# Interface mutations in a minibinder against a CENP-V/GFA protein

One loop arginine of the target, a CENP-V/GFA domain-containing protein from Jannaschia, engaged the starting 63-residue minibinder through backbone hydrogen bonds, a salt bridge and nonpolar packing at once.

Target sequence: MEEDGTLGFSCACGTLRSRITDVSPAAYTHIVCHCDDCRSAYTHLGQADPQRVGILQTTQDRIHISQGGEKLRVLRHTSRGALRWYATCCDTPLFFTPLKARLAHVGVNTDRLDDSVSIGKVTAEGFLPSRDGKHRHKGAARMVARIASRILAKNLSGEWRDTPFFDKAGAPVVEPRILTREERAAALMALGR

Starting binder: MTDEQLSLAELRKPVVDALRLTVPDPEELRELAEDVLVFLGGEIVRNASDEEFEEMVDDLVRP

Backbone model:
């Protein structure tokens, strides 16, 4: 029997397994992102372009890797990119984090949740297509306010230190690899296929 | 959902303002602001020159 507010989360092959605790409307924001960065995280790993990516935004203290953590790897798309965590056993994108643990924020790819229906409606949508090339967003002000609120709360409580992604020295638990220019270009060219 | 056309500064400033409340060291705050640009920045941050990036950070850390 599954406990209230806990969701299962796994890579495509099932080797890496995780639980997300205290999942409630107050604890997270459910968003969809249309940007090239989110989509190309999939195509770089040889996956089909998802066209858009569902993301559950929460804090890292709620993420508990129970099996297969040794399969976790992390990429940065450029030297100006955030951390994009994936399972190397099946090349499955899993998480997105900032570079520093003190920015208590994690994006969890909702296509890997055992029961994504239970997380409710999408309340923000980013980088919607626009004819004039400008980015269009829905719900972004609320999303950002909630990001800021969660960061503040976890800094006050100190819970930002409870993390599977960063060690006690604040370094990522896996050495990040920055994509080459050639790898990045190939991932972007694969979008839309 | 409300359809919005927010500038990048408007998206990131509330996050840095929240950090300022709990991060008194200005060097640490600046490092975290750089990270805010990284994780909320997208193509504009990726394509910025080093000088443009430093200007973005300066704007964010200003109260």
């Amino acid at each position: 029997m599954e406990e209230d507010g806990t969701l299962g989360f796994s890579c495509a092959c099932g080797t890496l397994r995780s639980r997300i605790t205290d999942v409630s409307p107050a604890a997270y924001t459910h968003i969809v992102c249309h940007c090239d960065d989110c989509r190309s995280a999939y195509t770089h790993l040889g996956q089909a372009d998802p066209q858009r990516v569902g993301i559950l935004q929460t804090t890292q203290d709620r993420i508990h890797i129970s099996q297969g953590g040794e399969k976790l790897r992390v990429l940065r798309h450029t030297s100006r990119g955030a951390l994009r965590w994936y399972a190397t056993c099946c090349d499955t994108p899993l998480f997105f984090t900032p570079l520093k643990a003190r920015l208590a924020h994690v994006g969890v790819n909702t296509d890997r949740l055992d029961d994504s229906v239970s997380i409710g409606k999408v309340t923000a949508e980013g980088f919607l297509p626009s004819r004039d090339g400008k980015h269009r967003h829905k719900g972004a002000a609320r999303m950002v306010a909630r990001i800021a609120s969660r960061i503040l709360a976890k800094n006050l409580s100190g819970e930002w230190r409870d993390t599977p992604f960063f060690d006690k020295a604040g370094a990522p638990v896996v050495e990040p690899r920055i994509l080459t220019r050639e790898e990045r270009a190939a991932a972007l060219m694969a979008l839309g296929r | 959902m409300t359809d919005e056309q927010l500038s990048l500064a408007e998206l990131r400033k509330p996050v840095v303002d929240a950090l300022r409340l709990t991060v008194p060291d200005p060097e640490e705050l600046r490092e975290l602001a750089e990270d805010v640009l990284v994780f909320l920045g997208g193509e504009i941050v990726r394509n910025a020159s080093d000088e443009e990036f430093e200007e973005m950070v300066d704007d964010l850390v200003r109260p």

Besides this arginine, R80, the target's site included the F96–H105 segment and a largely nonpolar helix face from A140 to L156. All complexes were modelled, and binding outcomes were predicted from them rather than measured. Each binder mutant was compared with the parent sequence, the best design at that point.

## The binder's ends and second helix

The mutations D3→E and V23→I changed residues that formed a salt bridge with target R136 and touched target R102, respectively. The mutant was predicted to bind as tightly as the parent sequence. Both interactions survived these conservative exchanges.

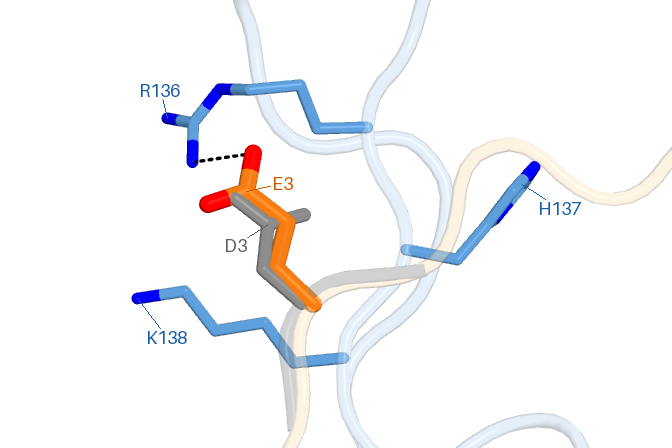
Binder D3→E near target R136 and K138, with the old side chain gray, the new one orange and target residues blue. The close-ups each come from a single predicted structure, whose polar contacts are dashed; the description keeps to bonds found in a majority of the models.

D3→T and E4→Q replaced the same aspartate and a glutamate hydrogen-bonded to the target backbone at H137, A140 and A141. Carrying both, the modelled complex appeared as stable as that of the parent sequence. These contacts largely vanished, suggesting that they contributed little.

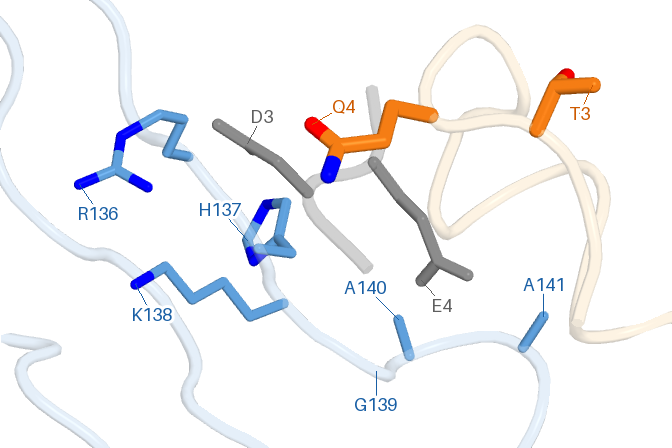
D3→T and E4→Q beside target R136–A141.

M1→Q, T2→S and E4→P altered the tail lying against target T123–E125 and H137–A141, while F39→L replaced a ring among target F96, P98, L103 and H105. Together they made for an essentially unchanged binder in the prediction. The mutated tail residues disengaged, whereas L39 retained all but L103, apparently enough packing.

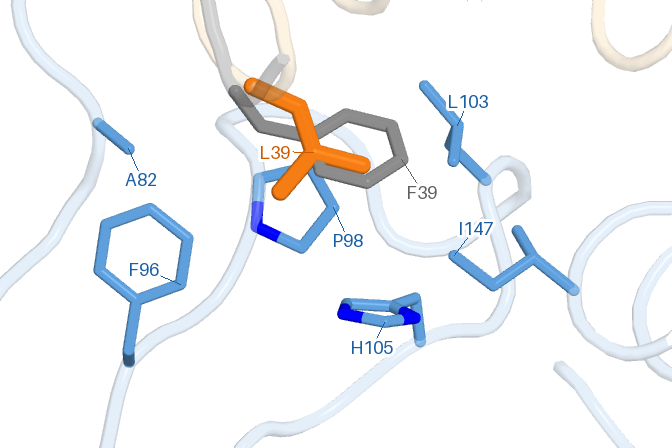
F39→L among target F96, P98, L103 and H105.

D3→A and F39→R removed the partner of target R136 and that same ring. Compared with the parent sequence, they produced far looser predicted binding, and the binder could not be placed reliably. Burying a charge at position 39 was the likely cause, since other changes at position 3 were tolerated.

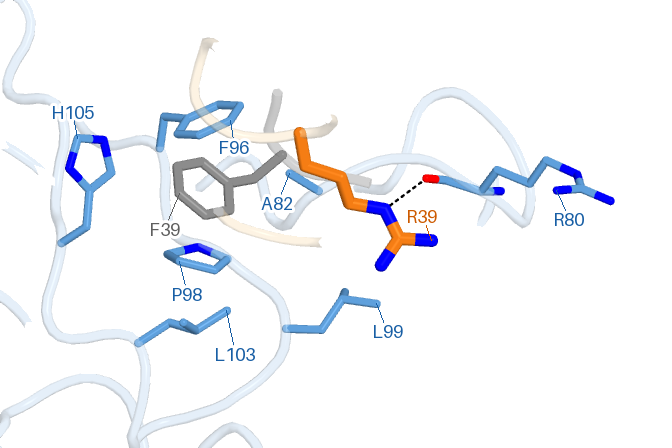
F39→R with target F96, P98, L103 and H105.

Q5→E and F53→I changed residues that grazed target K134 and R136 and rested on target R80, respectively. Of mutant and parent sequence, neither was predicted to bind better. I53 still met R80, and E5 approached the like-charged target D132 without evident cost.

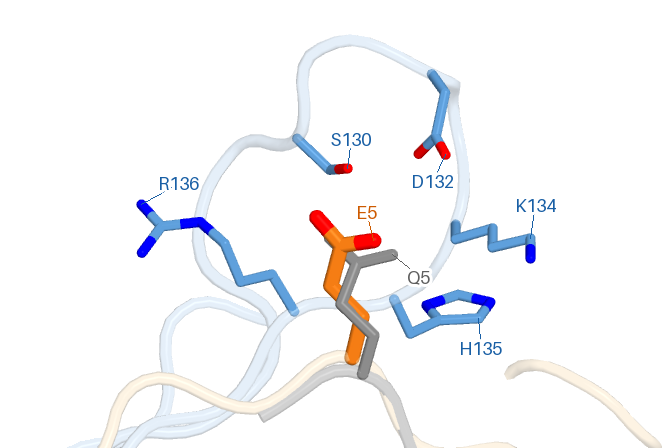
Q5→E near target D132, K134 and R136.

E4→P, E31→Q, D35→E and V45→S came together. Binder E4 had held target H137, E31 had grazed target K100, D35 had hydrogen-bonded to the target backbone at L99 and K100, and the V45 backbone had bound target R80. The mutant was predicted to bind less tightly than the parent sequence. P4 detached, S45 kept its bond, and E35 lost the K100 bond and packing with target P98. The longer acid may have fitted this loop poorly, although it was not tested alone.

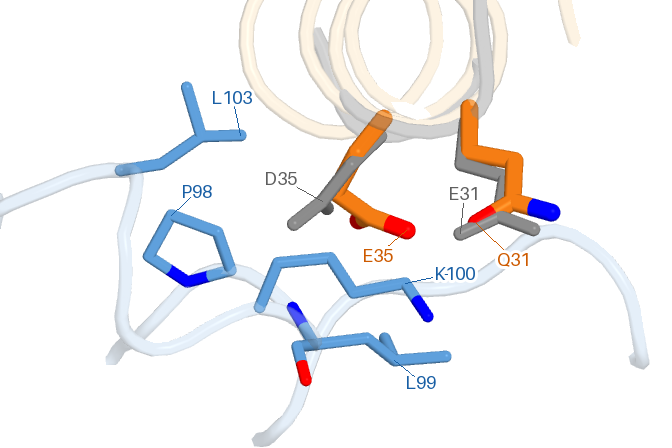
D35→E and E31→Q beside target P98, L99 and K100.

## The target helix and the surfaces around H105 and F127

R12→Y and L40→F replaced residues without lasting target contacts. Carrying them, the modelled complex appeared more stable than that of the parent sequence, and both were kept. Y12 reached target V144, and F40 met target H105 and I147. The rings probably extended the nonpolar interface, though their contributions could not be separated.

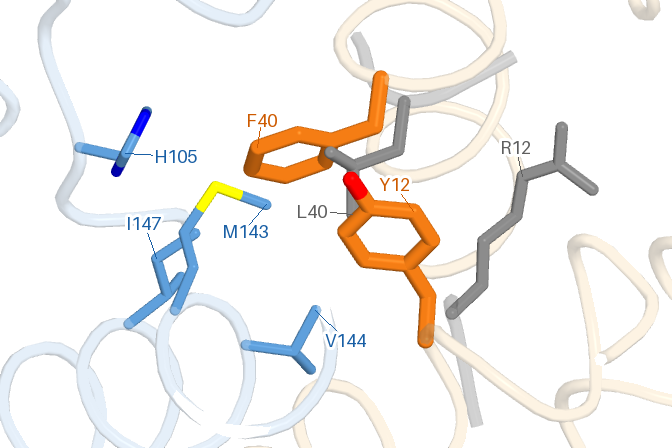
R12→Y and L40→F with target H105, V144 and I147.

E27→R and E52→Q, at positions off the interface, accompanied F39→H beside target F96 and E43→P, which removed an acid hydrogen-bonded to target H135 but close to target D36. The set made for a better predicted binder and became the parent sequence. H39 preserved the ring packing and added hydrogen bonds to target H105 and the T97 backbone, while P43 lay against target C35, F127 and H135. Polar pairing, new packing or relief of repulsion could each have helped.

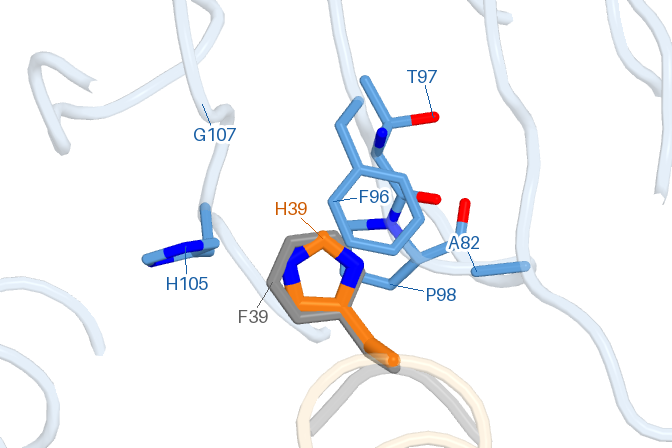
F39→H among target F96, T97, P98 and H105.

L8→F, Y12→M, G42→P and P43→E changed a free leucine, the tyrosine on target V144, a glycine grazing target D37 and F127, and the proline beside target C35. They produced predicted binding equivalent to that of the parent sequence. M12 stayed on V144, F8 reached F127 and P42 met D37. This packing may have offset the acid's return near target D36 and the rearranged hydrogen bonding of binder H39.

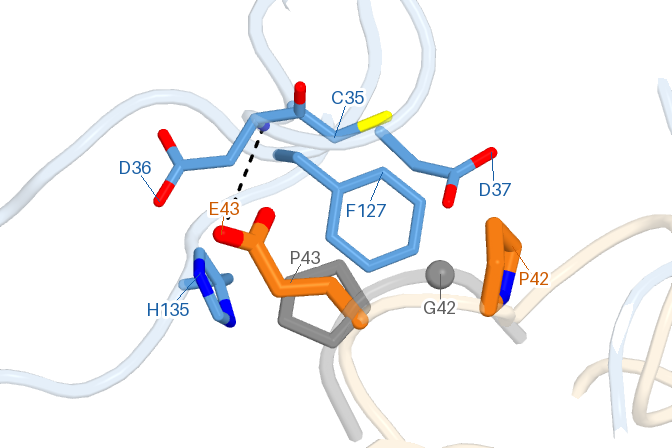
G42→P and P43→E near target D36, D37, F127 and H135.

G41→Y and G42→R replaced two glycines that only brushed target F127. Of the two designs, the parent sequence was the better predicted binder. Y41 found no steady partner, while R42 formed a salt bridge with target D37 but approached target R84. Repulsion, or strain where the binder's second helix ends, may have outweighed the bridge.

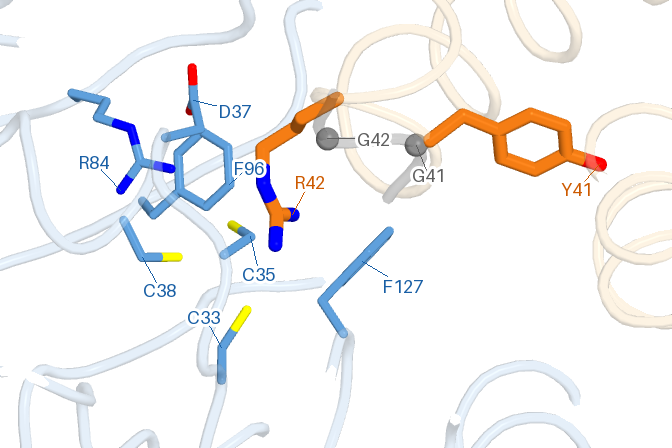
G41→Y and G42→R near target D37, R84, F96 and F127.

G41→F and P43→R changed one of those glycines and the proline resting on target C35, F127 and H135. This mutant was predicted to bind far less tightly than the parent sequence. R43 paired with target D36, but F41 made no lasting contact, and binder positions 43 and 44 both left F127. Both mutants with a ring at position 41 had fared poorly, suggesting that glycine suited the local backbone.

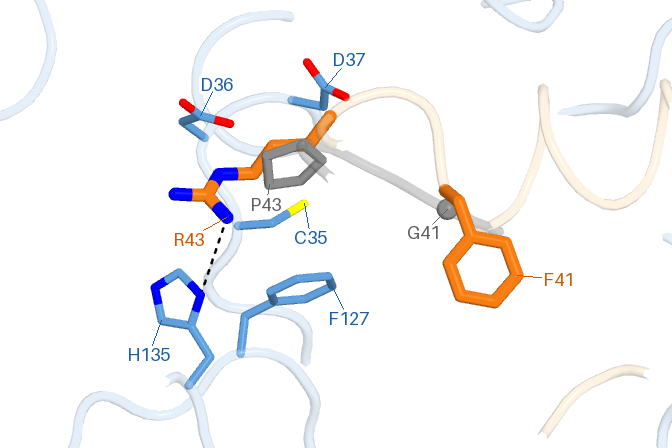
G41→F and P43→R near target D36, F127 and H135.

## Around the target's P98–L103 loop

Y12→M and D35→N altered the contact with target V144 and the aspartate bound to the target's L99–K100 backbone. With both, the modelled complex appeared as stable as that of the parent sequence. M12 maintained the packing and N35 both hydrogen bonds, so length probably mattered more than charge at position 35.

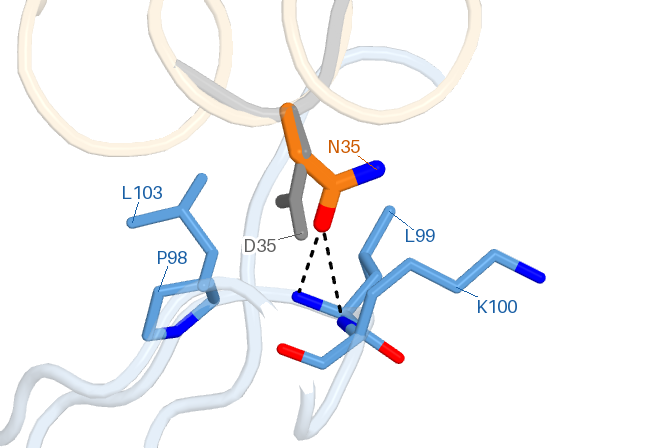
D35→N beside target P98, L99, K100 and L103.

V36→K and F53→W replaced residues lying on target L103 and R80, respectively. They made for a worse predicted binder. W53 stayed on R80, but K36 scarcely reached L103, and binder V45 lost its bond to R80. Lysine plausibly suited the nonpolar contact poorly, though tryptophan's bulk may have contributed.

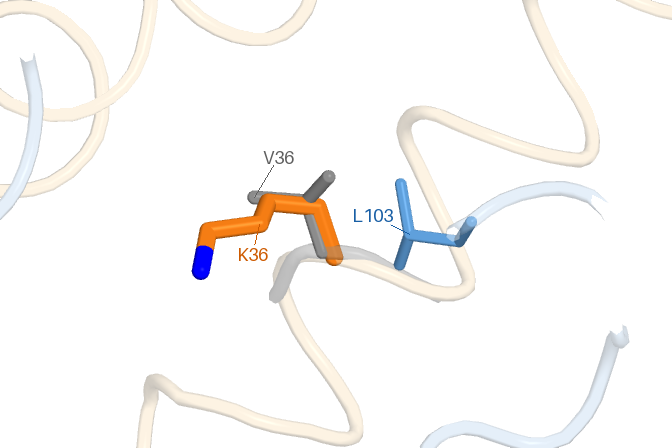
V36→K beside target L103.

P14→L, at a proline touching target V144, was paired with D35→N at the target loop. Relative to the parent sequence, they produced looser predicted binding. L14 added target A145, but binder V15 lost target I147. Because N35 had been tolerated alongside M12, suspicion fell on L14, which may have reseated the binder's first helix.

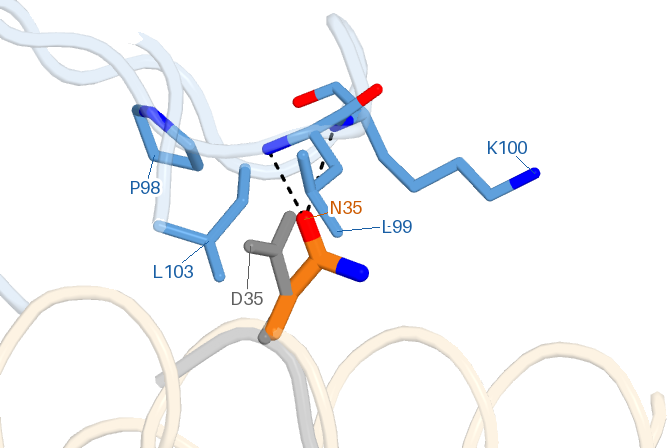
D35→N with target L99, K100 and L103.

## The target's acidic pair and the R80 loop

A18→L and R46→L changed an alanine against target A148 and an arginine forming salt bridges with target D36 and D37. Between mutant and parent sequence, the prediction favored the parent sequence. L18 gained target L152 and L46 reached target T78 and R80, but this packing apparently did not repay the lost bridges.

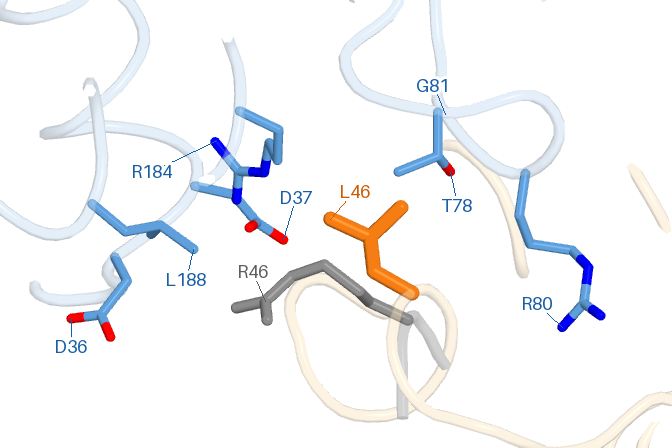
R46→L near target D36, D37, T78 and R80.

L19→T and R46→Y replaced the leucine on target I151 and the same arginine. The mutant was expected to bind less tightly than the parent sequence. Y46 hydrogen-bonded to target R184 but could not form salt bridges, and T19 hardly reached I151. Either loss could explain the result.

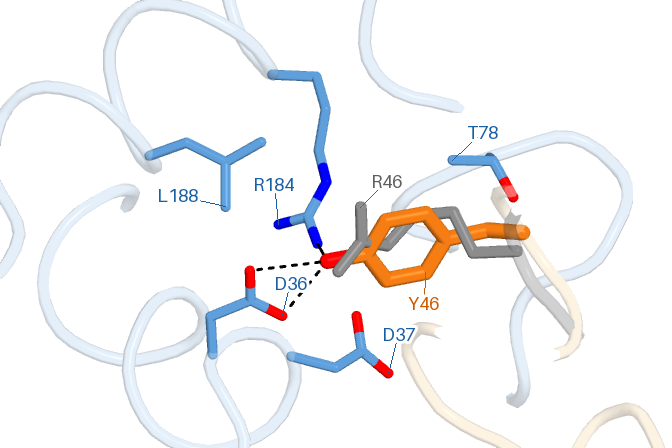
R46→Y near target D36, D37 and R184.

V23→T and V38→I changed valines touching target R102 and target R80–A82 and L99, respectively. Carrying them, the computed complex appeared as stable as that of the parent sequence. I38 kept the same neighbors and T23 hydrogen-bonded to R102, apparently an even exchange.

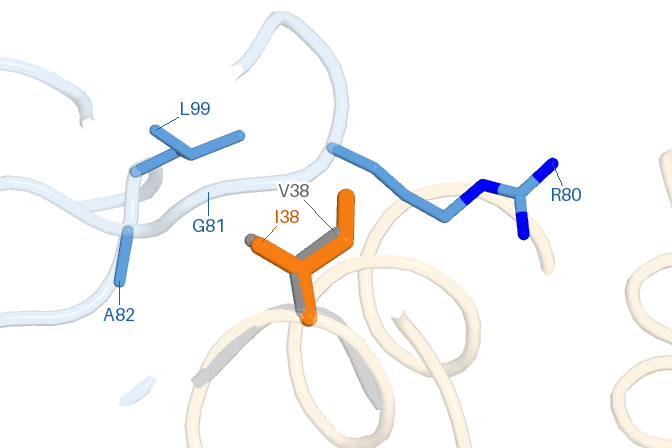
V38→I against target R80, G81, A82 and L99.

D3→E, Y12→F, P43→E and Q52→E altered, in order, residues grazing target K134, touching target V144, resting on target C35, F127 and H135, and lying free. They made for a worse binder in the prediction. F12 retained V144, but E43 kept only H135 and sat near target D36. Repulsion and lost packing were plausible causes, as the earlier, tolerated P43→E mutant, which also carried P42, had preserved that packing.

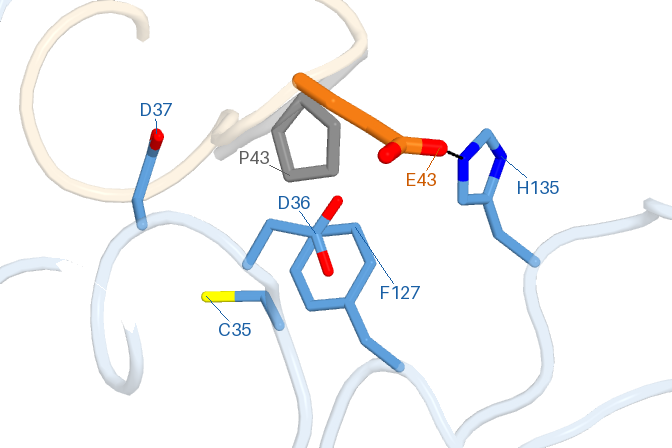
P43→E near target C35, D36, F127 and H135.

## The interface as a whole

The best design carried R12→Y, E27→R, F39→H, L40→F, E43→P and E52→Q, and was predicted to bind far better than the starting binder.

Final binder: MTDEQLSLAELYKPVVDALRLTVPDPRELRELAEDVLVHFGGPIVRNASDEQFEEMVDDLVRP

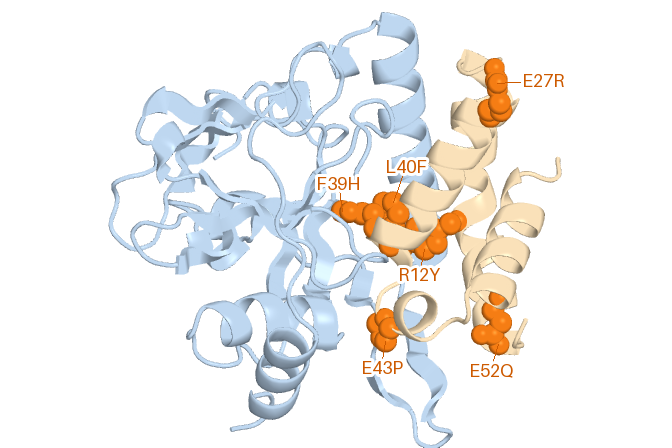
The final complex, with the target pale blue, the binder pale orange and side chains that differ from the start as orange spheres.

The predictions favored nonpolar cover of the target helix, with tyrosine or a similarly large uncharged residue at binder position 12, phenylalanine at 40, and P14 and L19 retained. Against target F96–H105, they favored histidine or a nonpolar side chain at 39, aspartate or asparagine at 35, and valine at 36. Near target D36 and D37, they favored proline at 43 and arginine at 46. Target R80 was held by binder D50, the backbone at 45 and 48, and nonpolar residues at 38 and 53, whereas the binder's N-terminal contacts appeared dispensable.

Designs with positive charge at 36 or 39, rings at 41, glutamate at 35 or no arginine at 46 were disfavored. Because every mutant combined several mutations, these preferences remain inferences.